The target is 7,8-dihydroneopterin aldolase from the Bacteroidota/Chlorobiota group.

Target sequence: MKKSLTKLTIKNLEFYAFHGVKDEEKKLGGRYQMDLELYYDSTNAIANDKLSSALNFEDILYTIAGELSQKNFNLIETLAHQILSVVADNYPILSKAIVRIRKFNIPFKGILDYIETEQYFERD

Starting minibinder sequence: MSLEEQFEKIIKEVLEELEKYLENGNYTSPFFIMYGEFLKQLGENAKEFGLNLDEVEKKLEEVMKKFKKALKKVKKKRKKQ

Predicted starting complex, target first:
């Protein structure tokens, strides 16, 4: 019998921050969106129908929001890596996670909408 | 778009989000705190550039007053625990 992991998705989490290399980016800030896909074995949560046995998305949102508030990075790749690291450290139940970060305030309006980076981790 | 217009656009966007939290009284959300702190820093940055933000300045001051009052209420409740 094949086993599949349960996927929990936090999609289109909007936030504002001062990431970027240029002085204008660091001072003007910009709009960002994040997707987070979280994979875990939900067998115990389903068997017990209890939040304490499940992945608590509200707790995850608090953890992410705290992390997003702490530091500005030059690269959105660095931000993505930091989010994954925090999630991996705080939620050992996770077998895999994927983060996507979109940056909207770019100097070529009308040519493209955003730049996106995607990163993931998998546990052994 | 001028630098002043760019600041005004982002300030207006964040003001709208922050006002939603102020109106519904949701002051303990980390997103409320995030929006307020971002807006505070953005306003300070605009002043450092000497920018004239006439279109949004009064609204920004009004909302930041409410945000500061709301934060004091949150800190007061935490100390009572």
């Amino acid at each position: 019998m094949k086993k599949s992991l349960t996927k929990l998705t936090i999609k289109n989490l909007e936030f504002y921050a001062f990431h970027g290399v240029k002085d204008e980016e660091k001072k003007l800030g910009g709009r960002y969106q994040m997707d987070l896909e979280l994979y875990y074995d939900s067998t115990n949560a389903i068997a017990n129908d209890k939040l304490s046995s499940a992945l608590n998305f509200e707790d995850i949102l608090y953890t992410i929001a705290g992390e997003l508030s702490q530091k500005n990075f030059n690269l959105i790749e660095t931000l993505a890596h930091q989010i994954l690291s925090v999630v991996a450290d705080n939620y050992p139940i996770l077998s895999k996670a994927i983060v996507r970060i979109r940056k909207f305030n770019i100097p070529f309006k009308g040519i493209l909408d955003y730049i996106e980076t995607e990163q993931y981790f998998e546990r052994d | 778009m001028s630098l002043e217009e760019q600041f005004e656009k982002i300030i207006k966007e964040v003001l709208e989000e922050l006002e939603k939290y102020l109106e519904n009284g949701n002051y303990t959300s980390p997103f409320f705190i995030m929006y307020g702190e971002f807006l505070k820093q953005l306003g300070e940055n605009a002043k450092e550039f000497g920018l004239n933000l006439d279109e949004v300045e009064k609204k920004l001051e009004e909302v930041m007053k409410k945000f500061k009052k709301a934060l004091k209420k949150v800190k007061k409740k935490r100390k009572k625990q």

Plausible as they are, the structures and binding effects described here are computed predictions, not measurements.

## Step 1: K9Y/L42M/N45P

In the starting design, our first baseline, binder K9 sits near the target's like-charged K109. On the binder's second helix, L42 rests against target F18 and L28, while N45 hydrogen-bonds to the backbone of target K27. Would K9Y/L42M/N45P be a gain or a loss for binding?

A large predicted loss. No reliable bound arrangement emerges, and the baseline stays. Proline is a natural suspect, since it disrupts helices and cannot donate asparagine's hydrogen bond, but the other replacements may contribute.

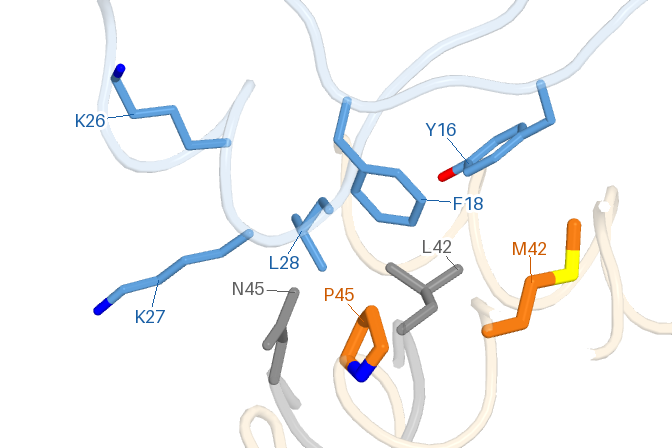
Binder N45P and L42M beside target F18, K27 and L28, with old side chains in gray, new ones in orange and target residues in blue. Each close-up shows one of several predicted models, with close polar atoms joined by dashes; a bond that most other predictions lack is treated as absent in the text.

## Step 2: T28F/Y35T/N45Y

The binder's loop residue T28 grazes target Y62, its Y35 leans on target Y16, and its N45 holds the backbone of target K27. Can the T28F/Y35T/N45Y variant out-bind the baseline?

No, it is predicted to fall far short. Its placement is too uncertain to read contacts from, though threonine may be too short to reach target Y16, and tyrosine too bulky to stand in for binder N45.

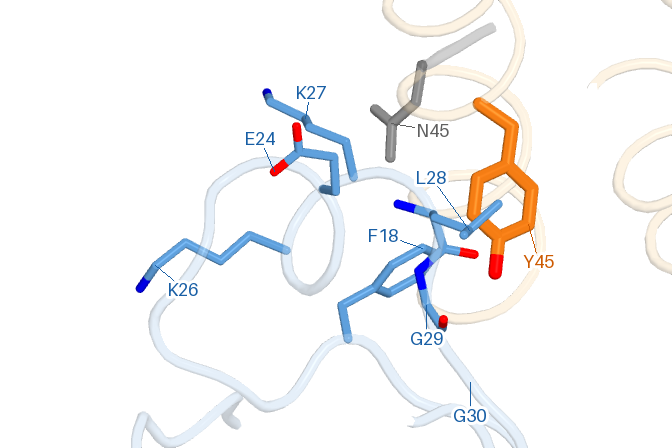
Binder N45Y, overlaid on the baseline's pose, near target F18, K27 and L28.

## Step 3: E4K/S29T/F49E

Binder E4 has no lasting target contact, binder S29 brushes target Y62, and binder F49 lies against target K27. Does E4K/S29T/F49E weaken the interaction?

No, the modelled interaction is essentially unaffected, and the baseline stays. Binder E49 keeps the contact with target K27 and adds a salt bridge, while binder T29 gains a backbone hydrogen bond with target Y62. Lost packing elsewhere, including binder F31 against target L61, may cancel these gains.

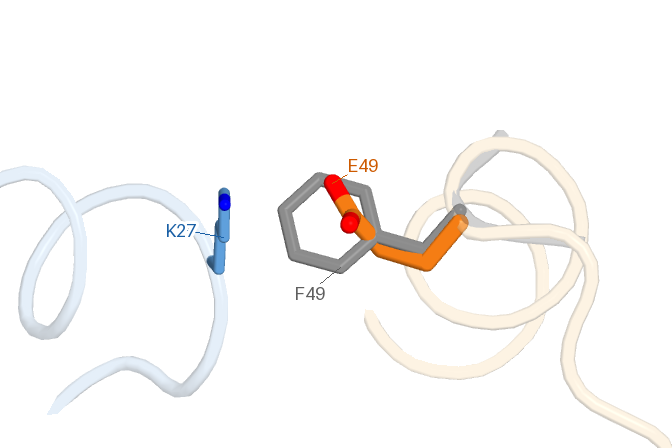
Binder F49E beside target K27, with the old binder overlaid on the new pose.

## Step 4: T28I/Y35I/F38Y

Binder F38 nestles among target Y16, A17, F18 and G29. Binder Y35 also meets target Y16, and binder T28 skims target Y62. Consider T28I/Y35I/F38Y. Does it raise, lower, or preserve binding?

It lowers predicted binding. Binder Y38 hydrogen-bonds to the backbone of target L28 but leaves target A17 and G29, and binder I35 hardly reaches target Y16. Binder I28 adds a backbone hydrogen bond with target Y62. The new polar contacts apparently do not repay the lost packing.

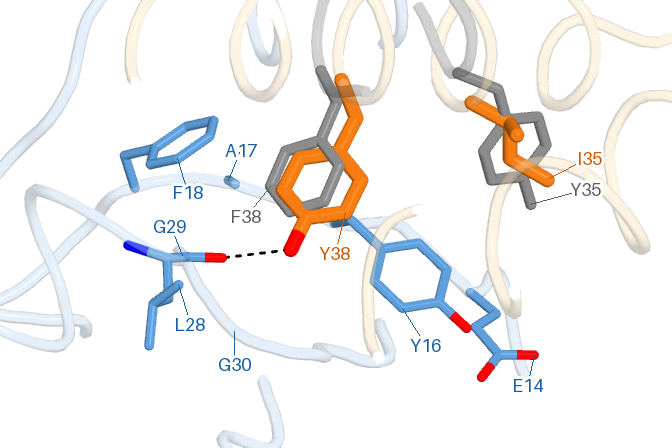
Binder F38Y and Y35I beside target Y16, A17, F18 and L28.

## Step 5: F7Y/P30I/N45Q

On the binder's first helix, F7 covers target K27 and L28. On its second, P30 touches target Y62 and A65, and N45 bonds to target K27. Does the F7Y/P30I/N45Q variant still hold onto the target as well as before?

No, its computed hold is much poorer. There is no dependable pose to explain why. F7Y and N45Q are chemically modest, but an extra hydroxyl or a longer amide could upset a close fit, as could the bulkier P30I.

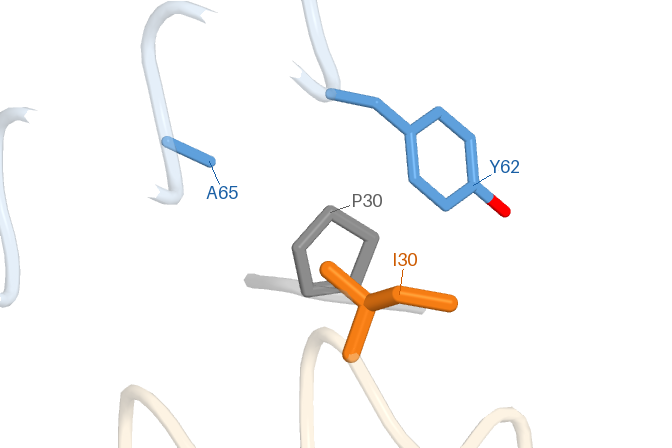
Binder P30I, overlaid on the baseline's pose, beside target Y62 and A65.

## Step 6: F7V/Y35L/N45W

Binder F7 and N45 both meet target K27, with F7 also reaching target L28, while binder Y35 sits against target Y16. Would F7V/Y35L/N45W be a gain or a loss?

A heavy loss in predicted binding, with no convincing docked position. Shrinking one partner of target K27 while greatly enlarging another could spoil that patch. The effect of Y35L cannot be separated out.

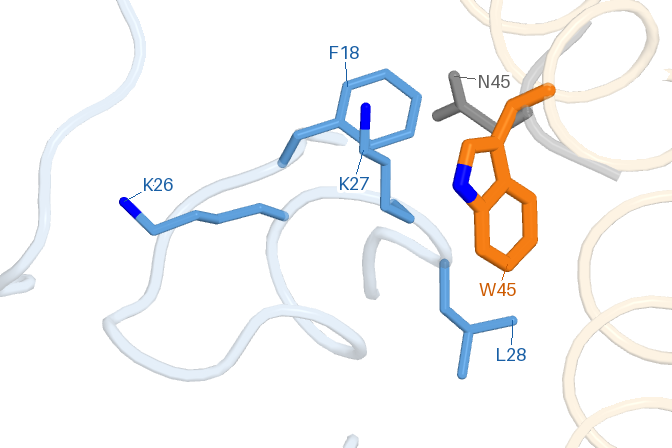
Binder N45W, overlaid on the baseline's pose, near target F18, K26, K27 and L28.

## Step 7: I10M/E17K/E57V

On the binder's first helix, I10 touches target Y16 and L28, and E17 faces another negative charge, target E14. Binder E57, on the third helix, has no steady partner on the target. Can I10M/E17K/E57V out-bind the baseline?

Yes, it is predicted to, and it becomes the new baseline. Binder K17 forms a salt bridge with target E14 and lies along target Y16. Binder M10 contacts target Y16 and G30, and binder E13 gains a salt bridge with target R31. Turning repulsion into attraction is a likely explanation, though E17K is not tested alone.

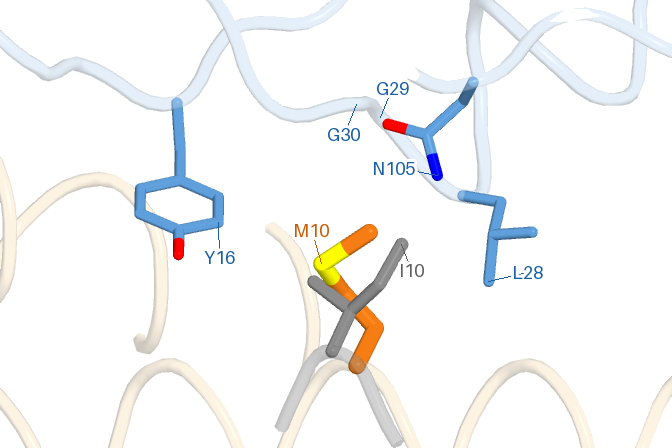
Binder I10M beside target Y16, L28 and G30.

## Step 8: V14H/P30A/N45L

Binder V14 touches target Y16, binder P30 sits by target Y62 and A65, and binder N45 still bonds to the backbone of target K27. Does V14H/P30A/N45L weaken the interaction?

Yes, the predicted interaction weakens sharply, and no trustworthy complex results. Leucine is close to asparagine in size, but its side chain cannot hydrogen-bond. Every variant lacking binder N45 has fared this way, which suggests that its short amide matters, although other replacements always accompany it.

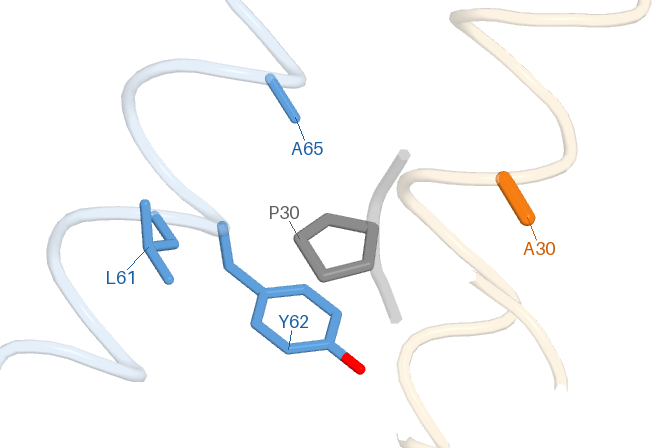
Binder P30A, overlaid on the baseline's pose, beside target L61, Y62 and A65.

## Step 9: M34L/K40E/F49E

Along the binder's second helix, M34 meets target F15, A65 and L68, K40 makes no regular target contact, and F49 rests on target K27. Consider M34L/K40E/F49E. Does it raise, lower, or preserve binding?

It raises computed binding, and all three replacements join the baseline. Binder L34 fits against target A65, L68 and S69, while binder E49 takes over the salt bridge to target K27 from binder E48. F49E was also part of the tie in step 3, so the gain may depend on its companions or on the changed baseline.

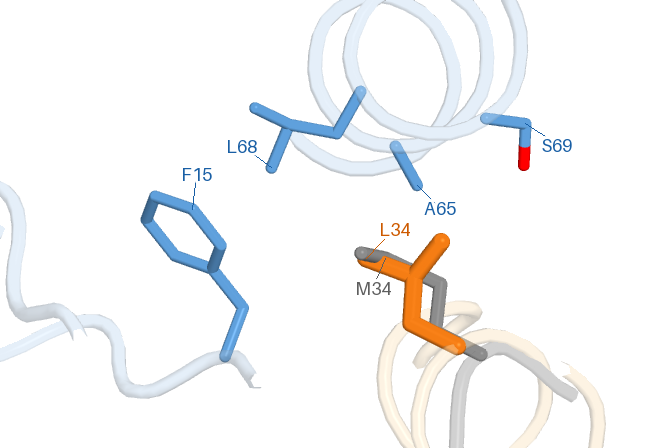
Binder M34L beside target F15, A65, L68 and S69.

## Step 10: E13Q/F38H/E49R

Binder E13 hydrogen-bonds to target Y16, binder F38 fills the space by target Y16 and F18, and binder E49 pairs with target K27. Does E13Q/F38H/E49R hold on as well as the baseline?

No, it is expected to hold on far less well. Binder Q13 loses the hydrogen bond, and binder R49 trades target K27 for target D23. Binder H38 bonds to the backbone of target Y16 but loses target G29. A smaller, more polar ring probably suits this hydrophobic spot less well.

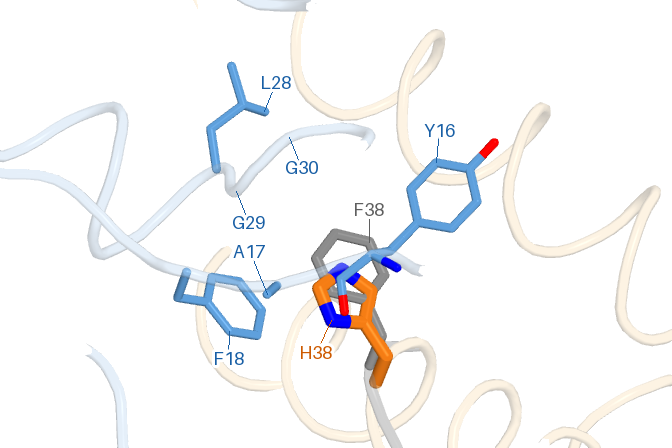
Binder F38H among target Y16, A17, F18 and G29.

## Step 11: L34N/F38I/L42I

These positions line one face of the binder's second helix: L34 against target A65, L68 and S69, F38 against target Y16, A17, F18 and G29, and L42 against target F18 and L28. Would L34N/F38I/L42I be a gain or a loss?

A large loss in modelled binding. Binder N34 swaps packing for a hydrogen bond to the backbone of target A65. Binder I38 misses target A17 and G29, and binder I42 misses target L28. Thinner hydrophobic contact along the whole face is the likely cost.

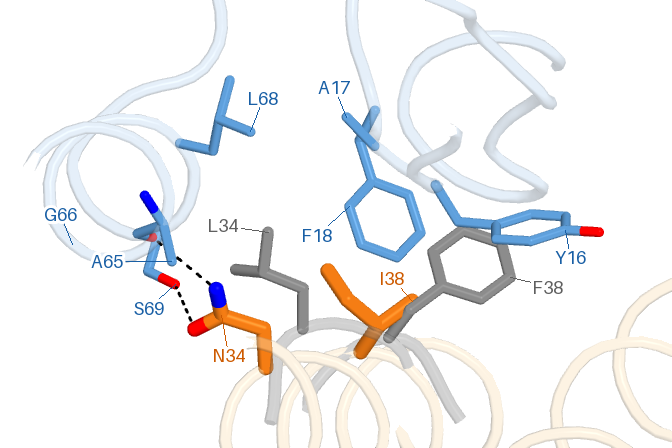
Binder F38I and L34N beside target Y16, F18, A65 and L68.

## Step 12: F7A/K17F/F38M

Binder F7 spans target K27 and L28, binder K17 bonds to target E14 and Y16, and binder F38 occupies the site by target F18. Can F7A/K17F/F38M out-bind the baseline?

No, the prediction puts it far behind. Binder A7 reaches only target L28, binder F17 touches target E14 without a salt bridge, and binder M38 keeps only target Y16 and F18. Reduced packing and the missing charge pair could both contribute.

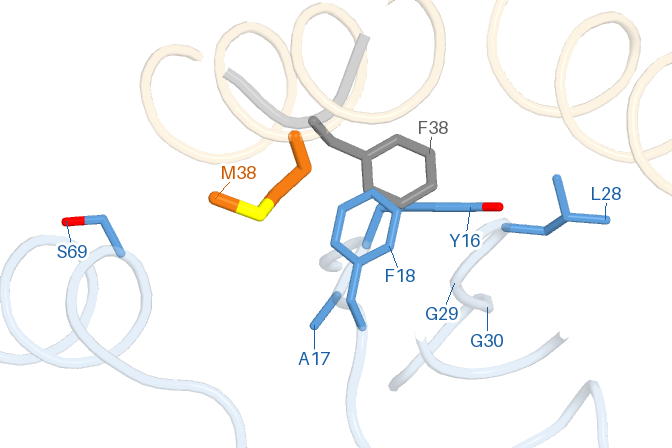
Binder F38M among target Y16, A17, F18 and G29.

## Step 13: F7K/E13I/V14M

On the binder's first helix, F7 lies over target K27 and L28, while E13 and V14 both touch target Y16, E13 with a hydrogen bond. Does F7K/E13I/V14M weaken the interaction?

Yes, the computed interaction is much weaker. Binder M14 still meets target Y16, but binder I13 scarcely does, and binder K17 loses its hydrogen bond there too. Binder K7 retains only target L28, perhaps because the positive target K27 repels it.

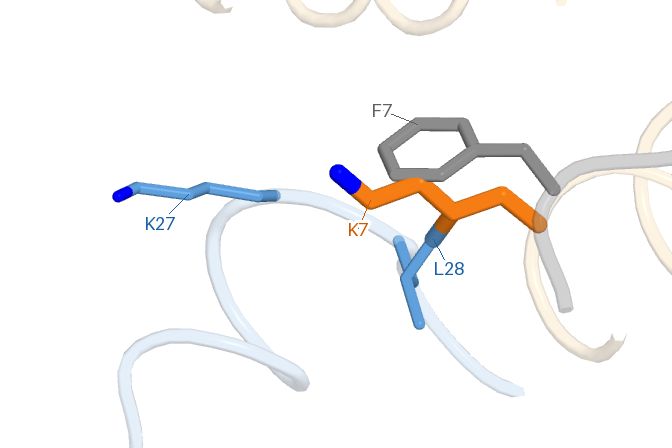
Binder F7K beside target K27 and L28.

## Step 14: K17L/L34F/F38I

Binder K17 pairs with target E14, binder L34 sits against target A65, L68 and S69, and binder F38 contacts target Y16, A17, F18 and G29. Consider K17L/L34F/F38I. Does it raise, lower, or preserve binding?

It greatly lowers predicted binding. Binder F34 reaches target F15 and Y16 as well as L68 and S69, but binder L17 gives up the salt bridge, and binder I38 again misses target A17 and G29. A ring at binder position 34 does not appear to make up for those losses.

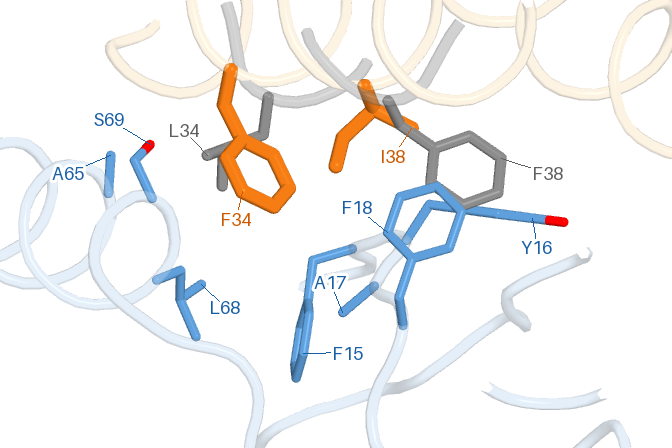
Binder L34F and F38I beside target F15, Y16, F18 and L68.

## Step 15: Q6L/M10W/T28N

Binder Q6 touches target L28, binder M10 rests on target Y16, and binder T28 shares a backbone hydrogen bond with target Y62. Does Q6L/M10W/T28N hold onto the target as well as before?

No, its predicted grip is far weaker, and where it sits is unclear. Tryptophan may be too large for the space beside target Y16 that accepts isoleucine or methionine, but there are no contacts to confirm this.

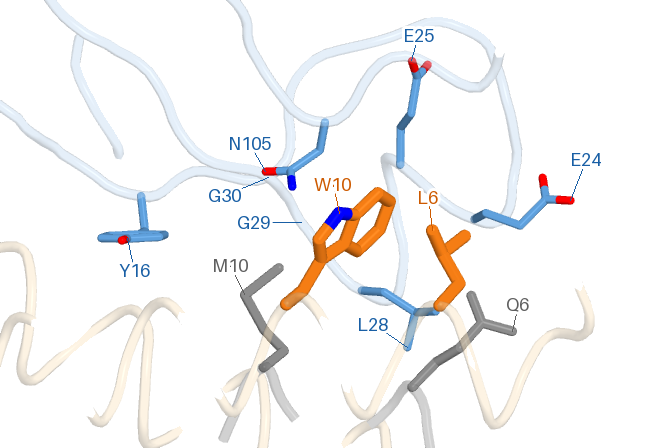
Binder M10W and Q6L near target Y16, E24, L28 and G30.

## Step 16: Q6K/S29N/Y35L

Binder Q6 lies against target L28, and binder S29 has no persistent target contact. Binder Y35 leans on target Y16 and hydrogen-bonds to target E14. Would Q6K/S29N/Y35L be a gain or a loss?

A predicted gain, so these replacements are kept. Binder K6 still touches target L28 and adds a salt bridge with target E24, a plausible benefit of lysine's long hydrocarbon stem and charged tip. Binder L35 retains target Y16 without the hydrogen bond, and binder N29 stays out of contact. None of the three is tested alone.

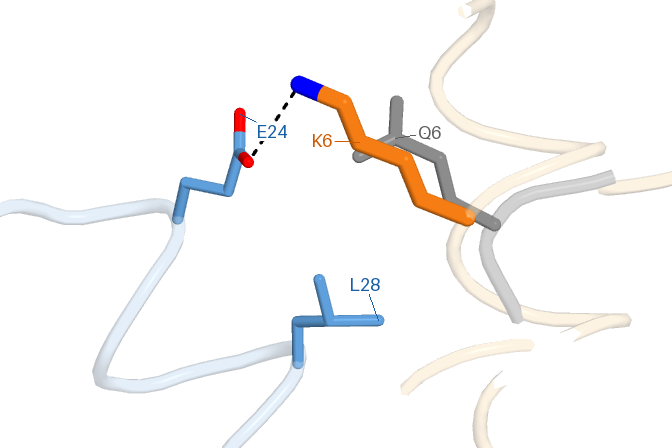
Binder Q6K beside target E24 and L28.

## What this target wants

The best design comes from step 16 and is predicted to bind far better than the start. It carries I10M/E17K/E57V, M34L/K40E/F49E and Q6K/S29N/Y35L.

Final sequence: MSLEEKFEKMIKEVLEKLEKYLENGNYTNPFFILLGEFLEQLGENAKEEGLNLDEVVKKLEEVMKKFKKALKKVKKKRKKQ

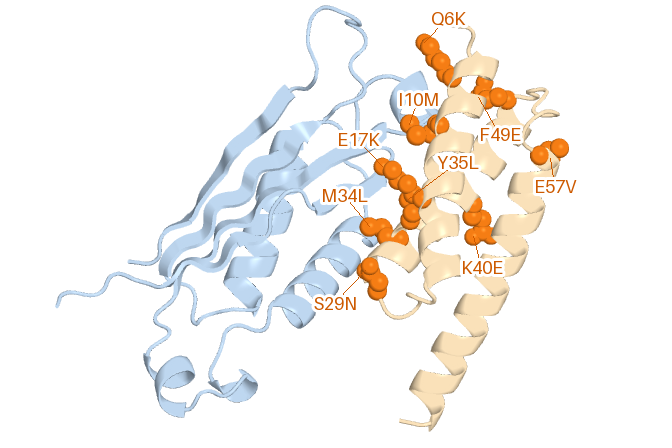
The final complex, with the target in pale blue, the binder in pale orange and side chains that differ from the start as orange spheres.

Because replacements come in groups, each position's preference is an inference. The predictions favor a hydrophobic face on the binder's second helix, where P30, F31 and L34 cover the target helix from L61 to S69, and L35, F38 and L42 gather around target Y16 and F18. Phenylalanine looks best at binder position 38: tyrosine, histidine, isoleucine and methionine all lose target G29, and all appear in poorer designs. On the binder's first helix, the favored residues are an aromatic F7 over target K27 and L28, and moderately sized, nonpolar M10 and V14 against target Y16.

Around that core, the predictions favor complementary charges: binder K6 with target E24, binder K17 with target E14, and binder E49 with target K27. They also favor keeping the hydrogen bonds from binder E13 to target Y16 and from binder N45 to the backbone of target K27. They argue against replacing binder F7, F38 or N45, against crowding binder position 10, and against trading close hydrophobic packing for an extra hydrogen bond.